# A nanobody against an acidic loop and helix surface

Carboxylates are comfortable in water, and a binder that covers them must replace the interactions they lose. The DUF222 domain-containing protein from Lentzea posed this problem at a site where acidic side chains lay among nonpolar groups and exposed backbone. All structures and binding effects described here were computed, and none was tested by experiment.

Target sequence: MELAIATDEQALKLLRLTGSAELVENRNAELAALRALLDAPYVNQHAGHDMPGMPTDAEIQLASTSQDALRQFVRAHLTESLEVVRSARTAITHPPTAEVVRLMERHRTAELAAG

Starting nanobody: QVQLQESGGGTVQPGGSLKLSCSAAPEAFEKLRSVGWFRQAPGQEREFVAGIRRFFGSTYYADSVKGRFTISRDNAMNAVYLQMNSVKAEDTAVYYCAARRRSRISTTEEDYDYWGQGTQVTVSS

Predicted starting complex, target first:
Amino acid sequence: MELAIATDEQALKLLRLTGSAELVENRNAELAALRALLDAPYVNQHAGHDMPGMPTDAEIQLASTSQDALRQFVRAHLTESLEVVRSARTAITHPPTAEVVRLMERHRTAELAAG
Amino acid sequence: QVQLQESGGGTVQPGGSLKLSCSAAPEAFEKLRSVGWFRQAPGQEREFVAGIRRFFGSTYYADSVKGRFTISRDNAMNAVYLQMNSVKAEDTAVYYCAARRRSRISTTEEDYDYWGQGTQVTVSS
Repeated sequence: MELAIATDEQALKLLRLTGSAELVENRNAELAALRALLDAPYVNQHAGHDMPGMPTDAEIQLASTSQDALRQFVRAHLTESLEVVRSARTAITHPPTAEVVRLMERHRTAELAAG
Repeated sequence: QVQLQESGGGTVQPGGSLKLSCSAAPEAFEKLRSVGWFRQAPGQEREFVAGIRRFFGSTYYADSVKGRFTISRDNAMNAVYLQMNSVKAEDTAVYYCAARRRSRISTTEEDYDYWGQGTQVTVSS
């Protein structure tokens, strides 16, 4: 759960560049649900976390000046994090956690379909 | 088991160019998130050369090769390439392709799960 929070927080930096309120709102809704599951308002991000779908600071910086890079990195985030979410869905038995994972899957599936 | 295969090694004159390739079977390659090139000269430790994130496409280079080498990918061909330009005698080494299931590029060889057998590059006049 903490790694999912870190991934969404880092992805928000990238997604805010798109101008899409939907992408940003979807991640904020996920973060609110994830933080409620941890029963804590914050998670200290672990520097150097290596999660699928998590852009680096250098990639976010490049995306701020290149629309091709932004498009590419958003798609990489969606594709890679969806794979993680699908794997987690098959392994999770705790009902409240499973609902959040299903929300994350629905968001990424719809976002990839919208192109 | 992932089987990486390098190709493209050989002899090249100083100032010349050479292109190395790294590939794997499609099913094996789909699991890989980042690919790196390492090299080992005789009597030296293996050192990082360049790395690329497969889906993001961002790259990272060792200082010794910046501006001379270019790493690239072709995900449709399940391949990663190392274009070596302006080669120097110091570039003589066995070059290894390495891959991780993690997306972040690492300069540390112990972080790579899969390795090719290596291809010799010799820079000589």

Residues are numbered sequentially along each chain, without an antibody scheme, and belong to the binder unless assigned to the target. Each variant was compared with the template, the best design up to that point.

At the outset, R33 in CDR1 formed a salt bridge with target E83. CDR2 laid F55 and F56 against a helical surface, while R53 and S58 engaged target E59. In CDR3, R100, R102, S103 and R104 gathered around D50 in a target loop.

## The CDR2 rings and the target's acidic loop

With F56I, S58A and S103R, the modelled interface deteriorated sharply. F56 had rested against target G53, P55, E59, F73, A76, H77 and E80, and S58 had hydrogen-bonded to target E59. Isoleucine lacks the flat ring and alanine the hydroxyl, so either loss may have mattered, but the variant could not be placed reliably.

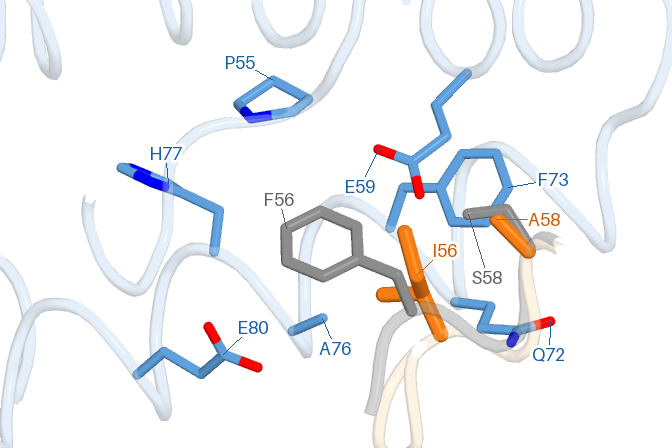
F56I and S58A are overlaid on the template's pose near target E59, F73 and A76, with old side chains gray, new ones orange and target residues blue. In every panel, a dashed line is a polar contact in that particular model; the text follows the consensus of the predictions, so the two can differ.

K31R, F56R and R104D also brought a large deterioration. K31 had no lasting contact, whereas R104 had touched target D50 and bonded to it through the backbone. Replacing the ring at 56 with a flexible cation plausibly cost nonpolar contact, although no dependable pose emerged to show this.

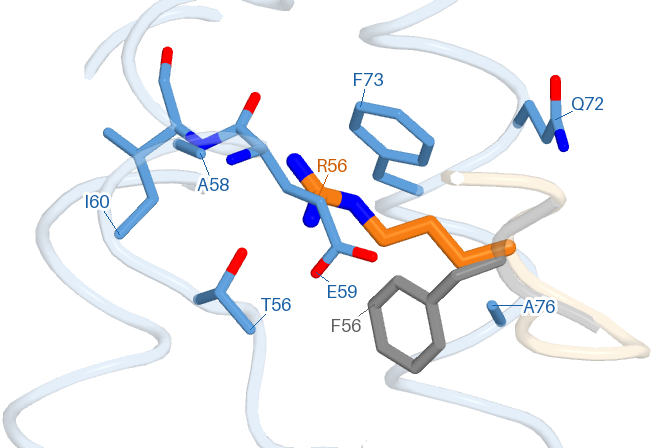
F56R is superimposed on the template's pose beside target E59, I60 and F73.

The modelled interface deteriorated greatly under S58N, R100H and S103R. R100 had formed a salt bridge with target D50, which the shorter, mostly neutral histidine would be unlikely to reproduce. Asparagine may also have disturbed the hydrogen bond to target E59. The new contacts remained uncertain.

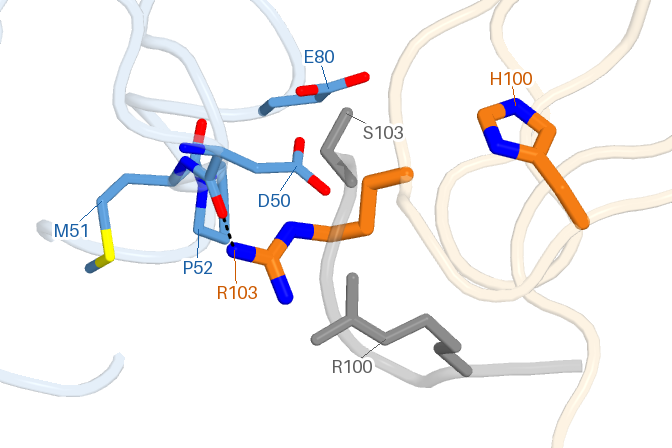
S103R and R100H appear with target D50, M51, P52 and E80.

Combining F56Y, S103D and R104S caused a severe deterioration and left the binding geometry unresolved. Tyrosine kept the ring, while the CDR3 mutations added an acid and removed a base where the backbone had bonded to target D50. Repulsion was possible, but the individual effects could not be separated.

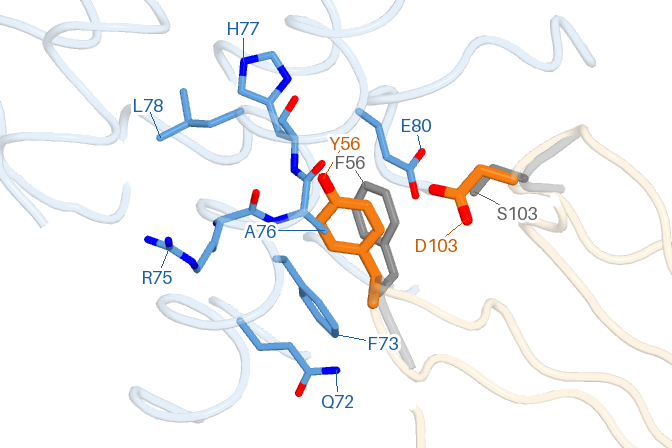
F56Y and S103D are laid onto the template's pose with target F73, A76, H77 and E80.

F56Y was next joined by R100S and R104P, and the modelled interface again deteriorated steeply. Serine could not preserve the salt bridge to target D50, and proline has no backbone NH to offer a carboxylate. Without a trustworthy pose, both explanations remained inferences.

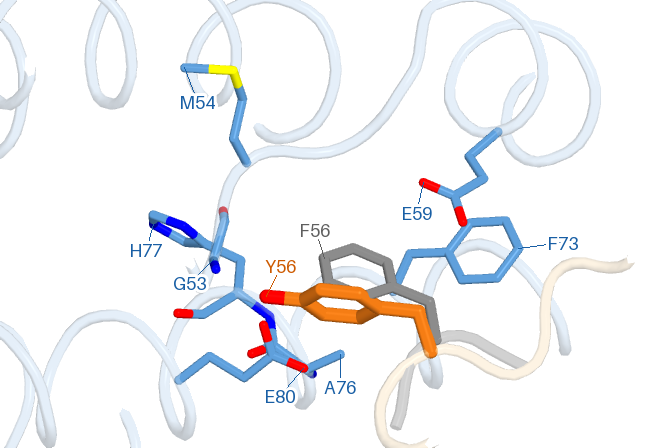
F56Y is shown in the template's pose among target G53, M54, E59 and F73.

A large deterioration followed F55L, S103A and R104N. F55 had lain against target A76 and E80, a surface that leucine might cover less well. Positions 103 and 104 had bonded to target D50 through their backbone, but new side chains can alter a loop's shape. The model settled on no clear arrangement.

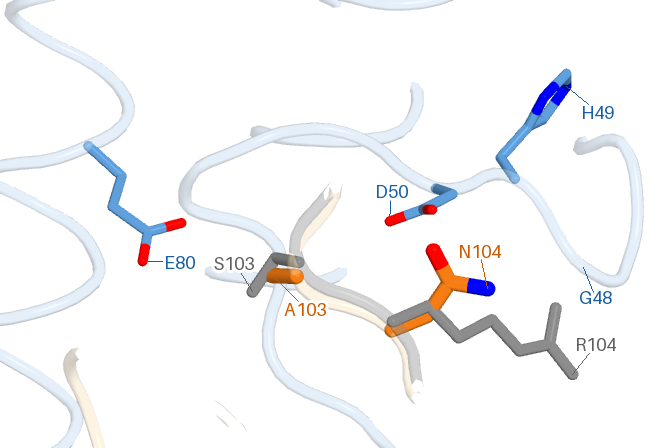
R104N and S103A are overlaid on the template's pose near target G48, H49, D50 and E80.

For R53K, R102I and S103G, the modelled interface deteriorated markedly. R53 had linked a salt bridge with target E59 to a hydrogen bond with the backbone of target M54, a role probably better suited to a broad guanidinium than to lysine's amine. Isoleucine also removed a positive charge beside target D50, and glycine may have loosened CDR3. No reliable pose resulted, and the starting design remained the template.

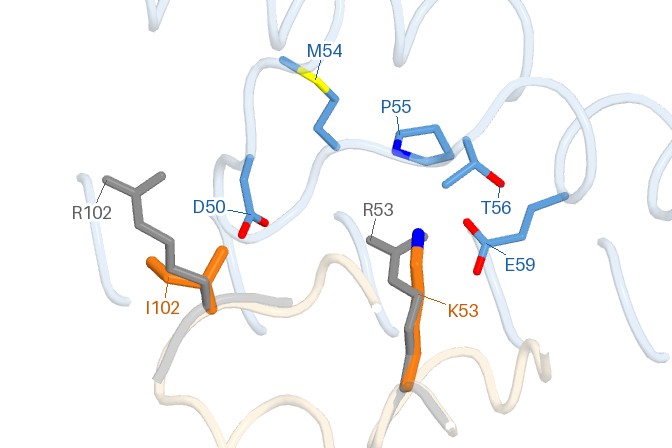
R53K and R102I are placed in the template's pose beside target D50, M54 and E59.

## CDR1 and the junction of loop and helix

With E30K, R33Y and F56Y, the modelled interface improved. Y33 gave up the salt bridge to target E83 and instead rested against target P52 and E80. K30 grazed target E83, whereas E30 had made no steady contact. Y56 kept most of the old ring's packing, though not with target H77, and retained its backbone hydrogen bond to target Q72. It also gained a hydrogen bond to the backbone of target G53. Elsewhere, S103 acquired a backbone-to-backbone bond with target D50.

Tyrosine plausibly suited position 56 because its ring could cover nonpolar surface while its hydroxyl met the loop. No mutation could be credited alone, however, and all three passed into the new template.

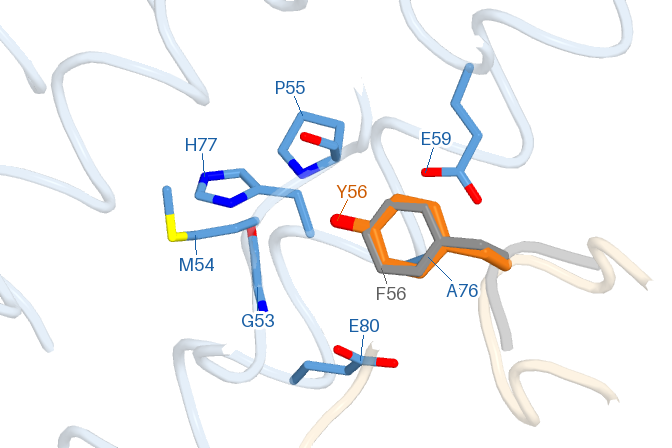
F56Y is shown among target G53, P55, E59, A76 and E80.

## CDR3 around target D50

S103K, R104D and E109A made the modelled interface deteriorate sharply. In the template, S103 had hydrogen-bonded to target E80 and the backbone of target D50, while R104 had leaned against target H49 and D50. E109 had no persistent partner. The variant's placement was too uncertain to reveal what had failed.

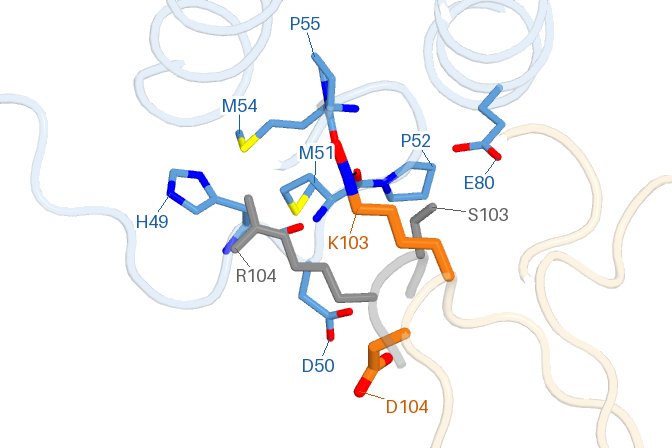
S103K and R104D appear with target H49, D50, M54 and E80.

When S103K and R104D came with A28S instead, the deterioration was again large. A28 had made no steady contact with the target, and no credible pose emerged, so the contacts did not distinguish its effect from that of the CDR3 pair.

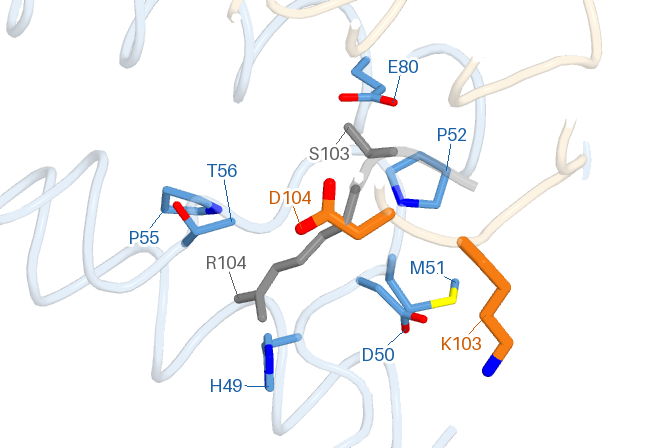
R104D and S103K are shown near target H49, D50, P52 and T56.

S34V accompanied S103K and R104D in the next variant, and the modelled interface improved. K103 lost serine's hydrogen bond to target E80 but kept the backbone pairing with target D50 and bonded further to that residue through its own backbone. It also hydrogen-bonded to the backbone of target H49 and lay along target D50 and M54, as suits a long hydrocarbon chain with a polar tip. D104 retained its backbone bond to target D50, despite bringing like charges close together.

V34, like S34, had no steady target contact. It may have supported the loops from within the nanobody, or E109A and A28S may each have been harmful. The contacts did not explain the difference, and the CDR3 pair was never tried alone. All three mutations were carried into the template.

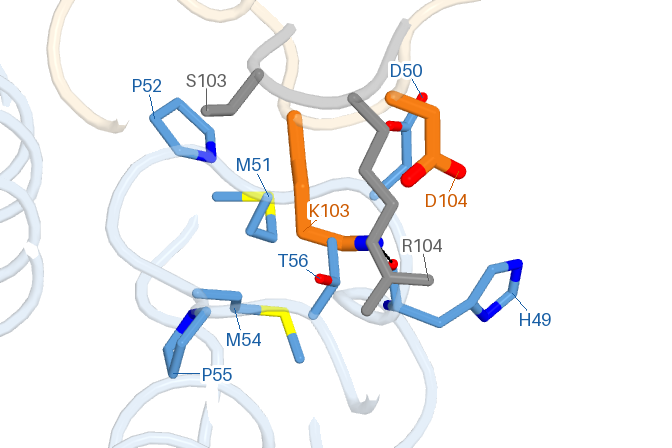
S103K and R104D are drawn with target H49, D50, M51 and M54.

## Position 56 and its surroundings

The modelled interface deteriorated severely with K30R, R53V and Y56W. K30 had rested against target E83. Valine could reproduce neither the R53 salt bridge to target E59 nor its bond to target M54, and tryptophan may have been too bulky for the tyrosine's place. The new geometry could not be established.

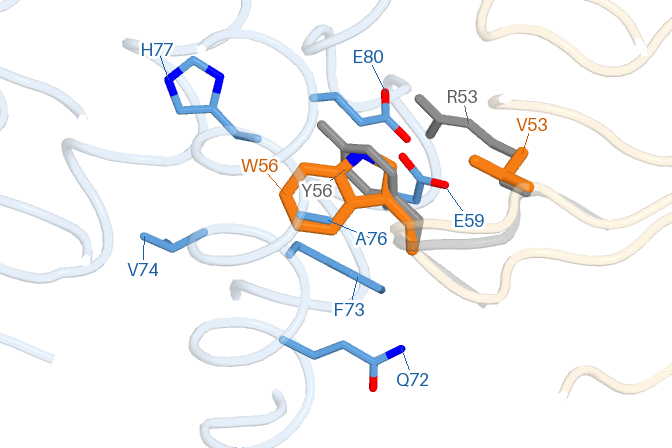
Y56W and R53V are superimposed on the template's pose near target E59, F73, A76 and H77.

Y56R, G57P and S58V likewise produced a large deterioration, with no well-defined pose. They removed both the ring and the serine hydroxyl that had bonded to target E59. G57 had only brushed target Q72, but proline may have restricted the shape of CDR2.

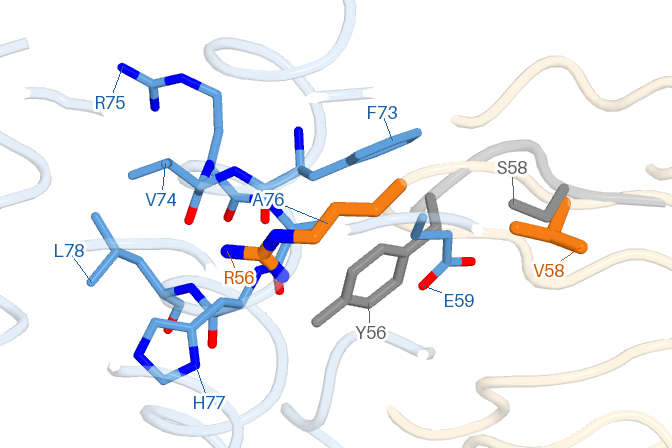
Y56R and S58V are laid onto the template's pose beside target E59, F73 and A76.

After F55I, Y56F and K103Y, the modelled interface deteriorated greatly. F55 had covered target A76, T79 and E80, which branched isoleucine might do poorly. Phenylalanine at 56 had served in the starting design but offered no hydroxyl to target G53, and Y103 may not have reproduced lysine's bond to target H49. The variant's own contacts were unclear.

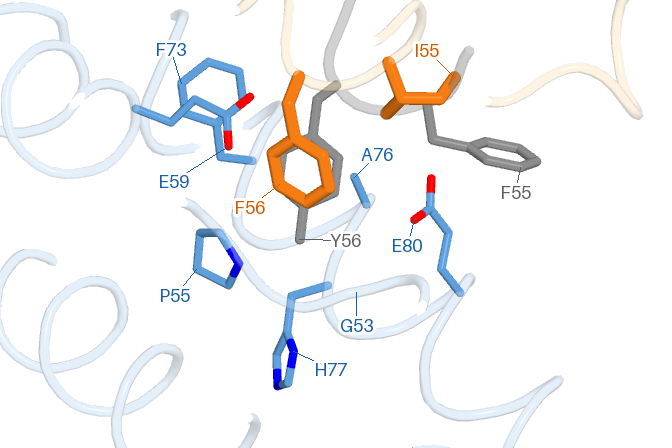
Y56F and F55I appear among target G53, P55, F73, A76 and E80.

A steep deterioration came with Y33R, Y56R and K103S, and the nanobody had no convincing position. Two mutations restored starting residues, giving up the side chains that had met target P52 and M54. Arginine at 56 probably could not make up for the ring's packing, even with acidic neighbours available.

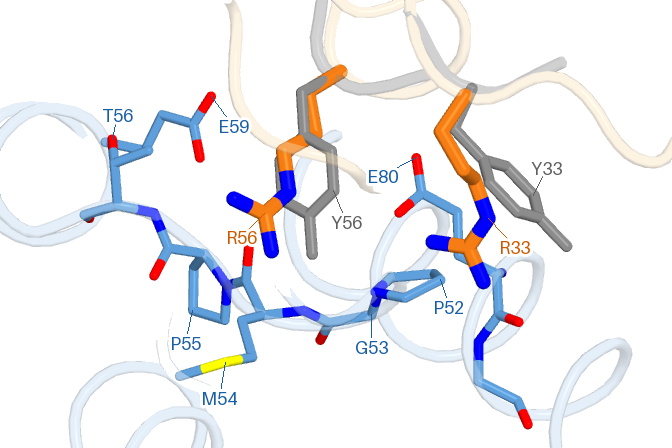
Y56R and Y33R are overlaid on the template's pose with target P52, P55, E59 and E80.

With R53D, Y56N and R100Y, the modelled interface deteriorated heavily. The arginines that had paired with target E59 and D50 were gone, along with the ring at 56. D53 might also have repelled target E59, though no secure pose was available to assess that.

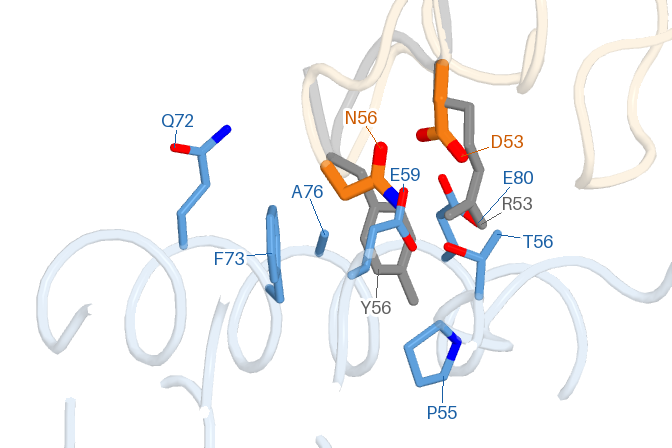
Y56N and R53D are set in the template's pose near target P55, T56, E59 and F73.

Y56N, G57T and R102F led to a pronounced deterioration. Asparagine can form hydrogen bonds but probably could not span target P55, F73 and A76 as tyrosine had. Threonine may have constrained CDR2, and F102 removed a cation beside target D50. The resulting arrangement was undetermined.

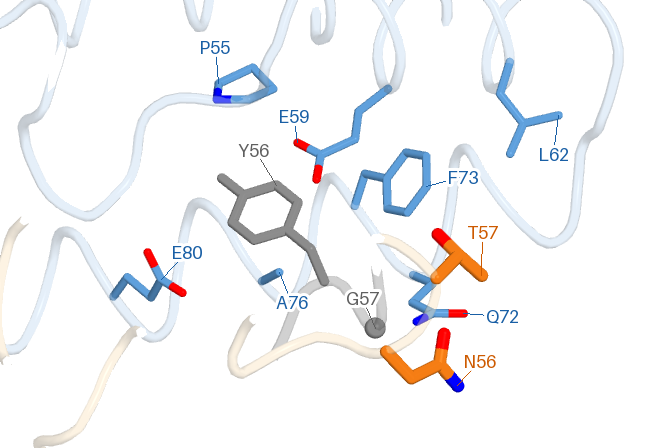
Y56N and G57T are superimposed on the template's pose beside target E59, L62, Q72 and F73.

Under Y33F, Y56V and K103E, the modelled interface deteriorated sharply. F33 preserved a ring for target P52 and E80, but V56 lacked both ring and hydroxyl, and E103 added another acid where lysine had lain against target D50. Lost packing and repulsion were plausible causes, with no reliable pose to decide between them.

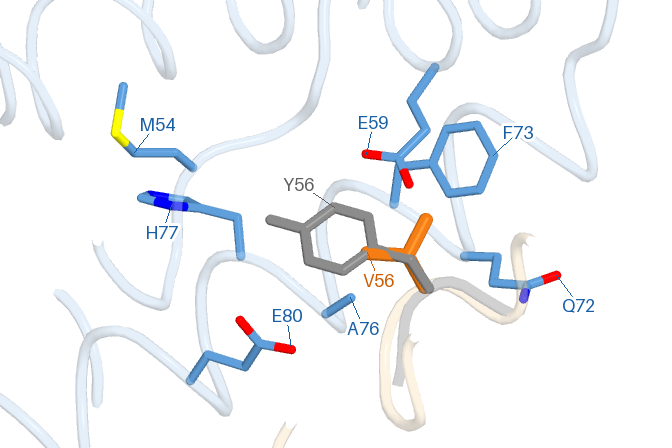
Y56V is shown in the template's pose among target M54, E59, F73 and A76.

## The interface as a whole

The best design carried E30K, R33Y, S34V, F56Y, S103K and R104D. Its modelled interface had improved greatly over the start and was predicted with confidence. It also included a hydrogen bond from the unchanged K31 to target S87.

Final nanobody: QVQLQESGGGTVQPGGSLKLSCSAAPEAFKKLYVVGWFRQAPGQEREFVAGIRRFYGSTYYADSVKGRFTISRDNAMNAVYLQMNSVKAEDTAVYYCAARRRKDISTTEEDYDYWGQGTQVTVSS

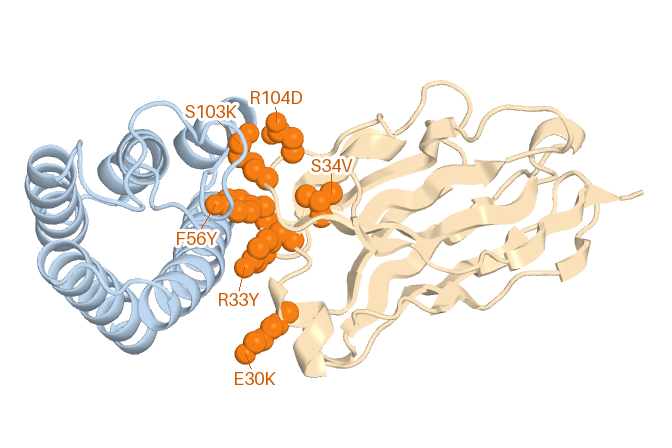
The final complex shows the target in pale blue and the binder in pale orange, with side chains that differ from the start as orange spheres.

The predictions favored an aromatic centre flanked by partners for the target's acids. Y56 combined broad packing with a hydrogen bond to the target loop, supported by the rings of F55 and Y33. R53 and S58 served target E59, K30 met target E83, and R100 and R102 attended target D50. The backbone at 103 and 104 also held that aspartate, although K103 and D104 were favored only in the combination containing V34.

The predictions disfavored combinations that put a nonaromatic residue or tryptophan at 56, an aliphatic residue at 55, or replacements at R53, S58, R100 or R102. Because mutations always came in groups, these were patterns rather than rules for single residues. Positive charge alone did not suffice on this acidic surface: the models preferred designs that kept their rings against the target while offering hydrogen bonds to both its carboxylates and its backbone.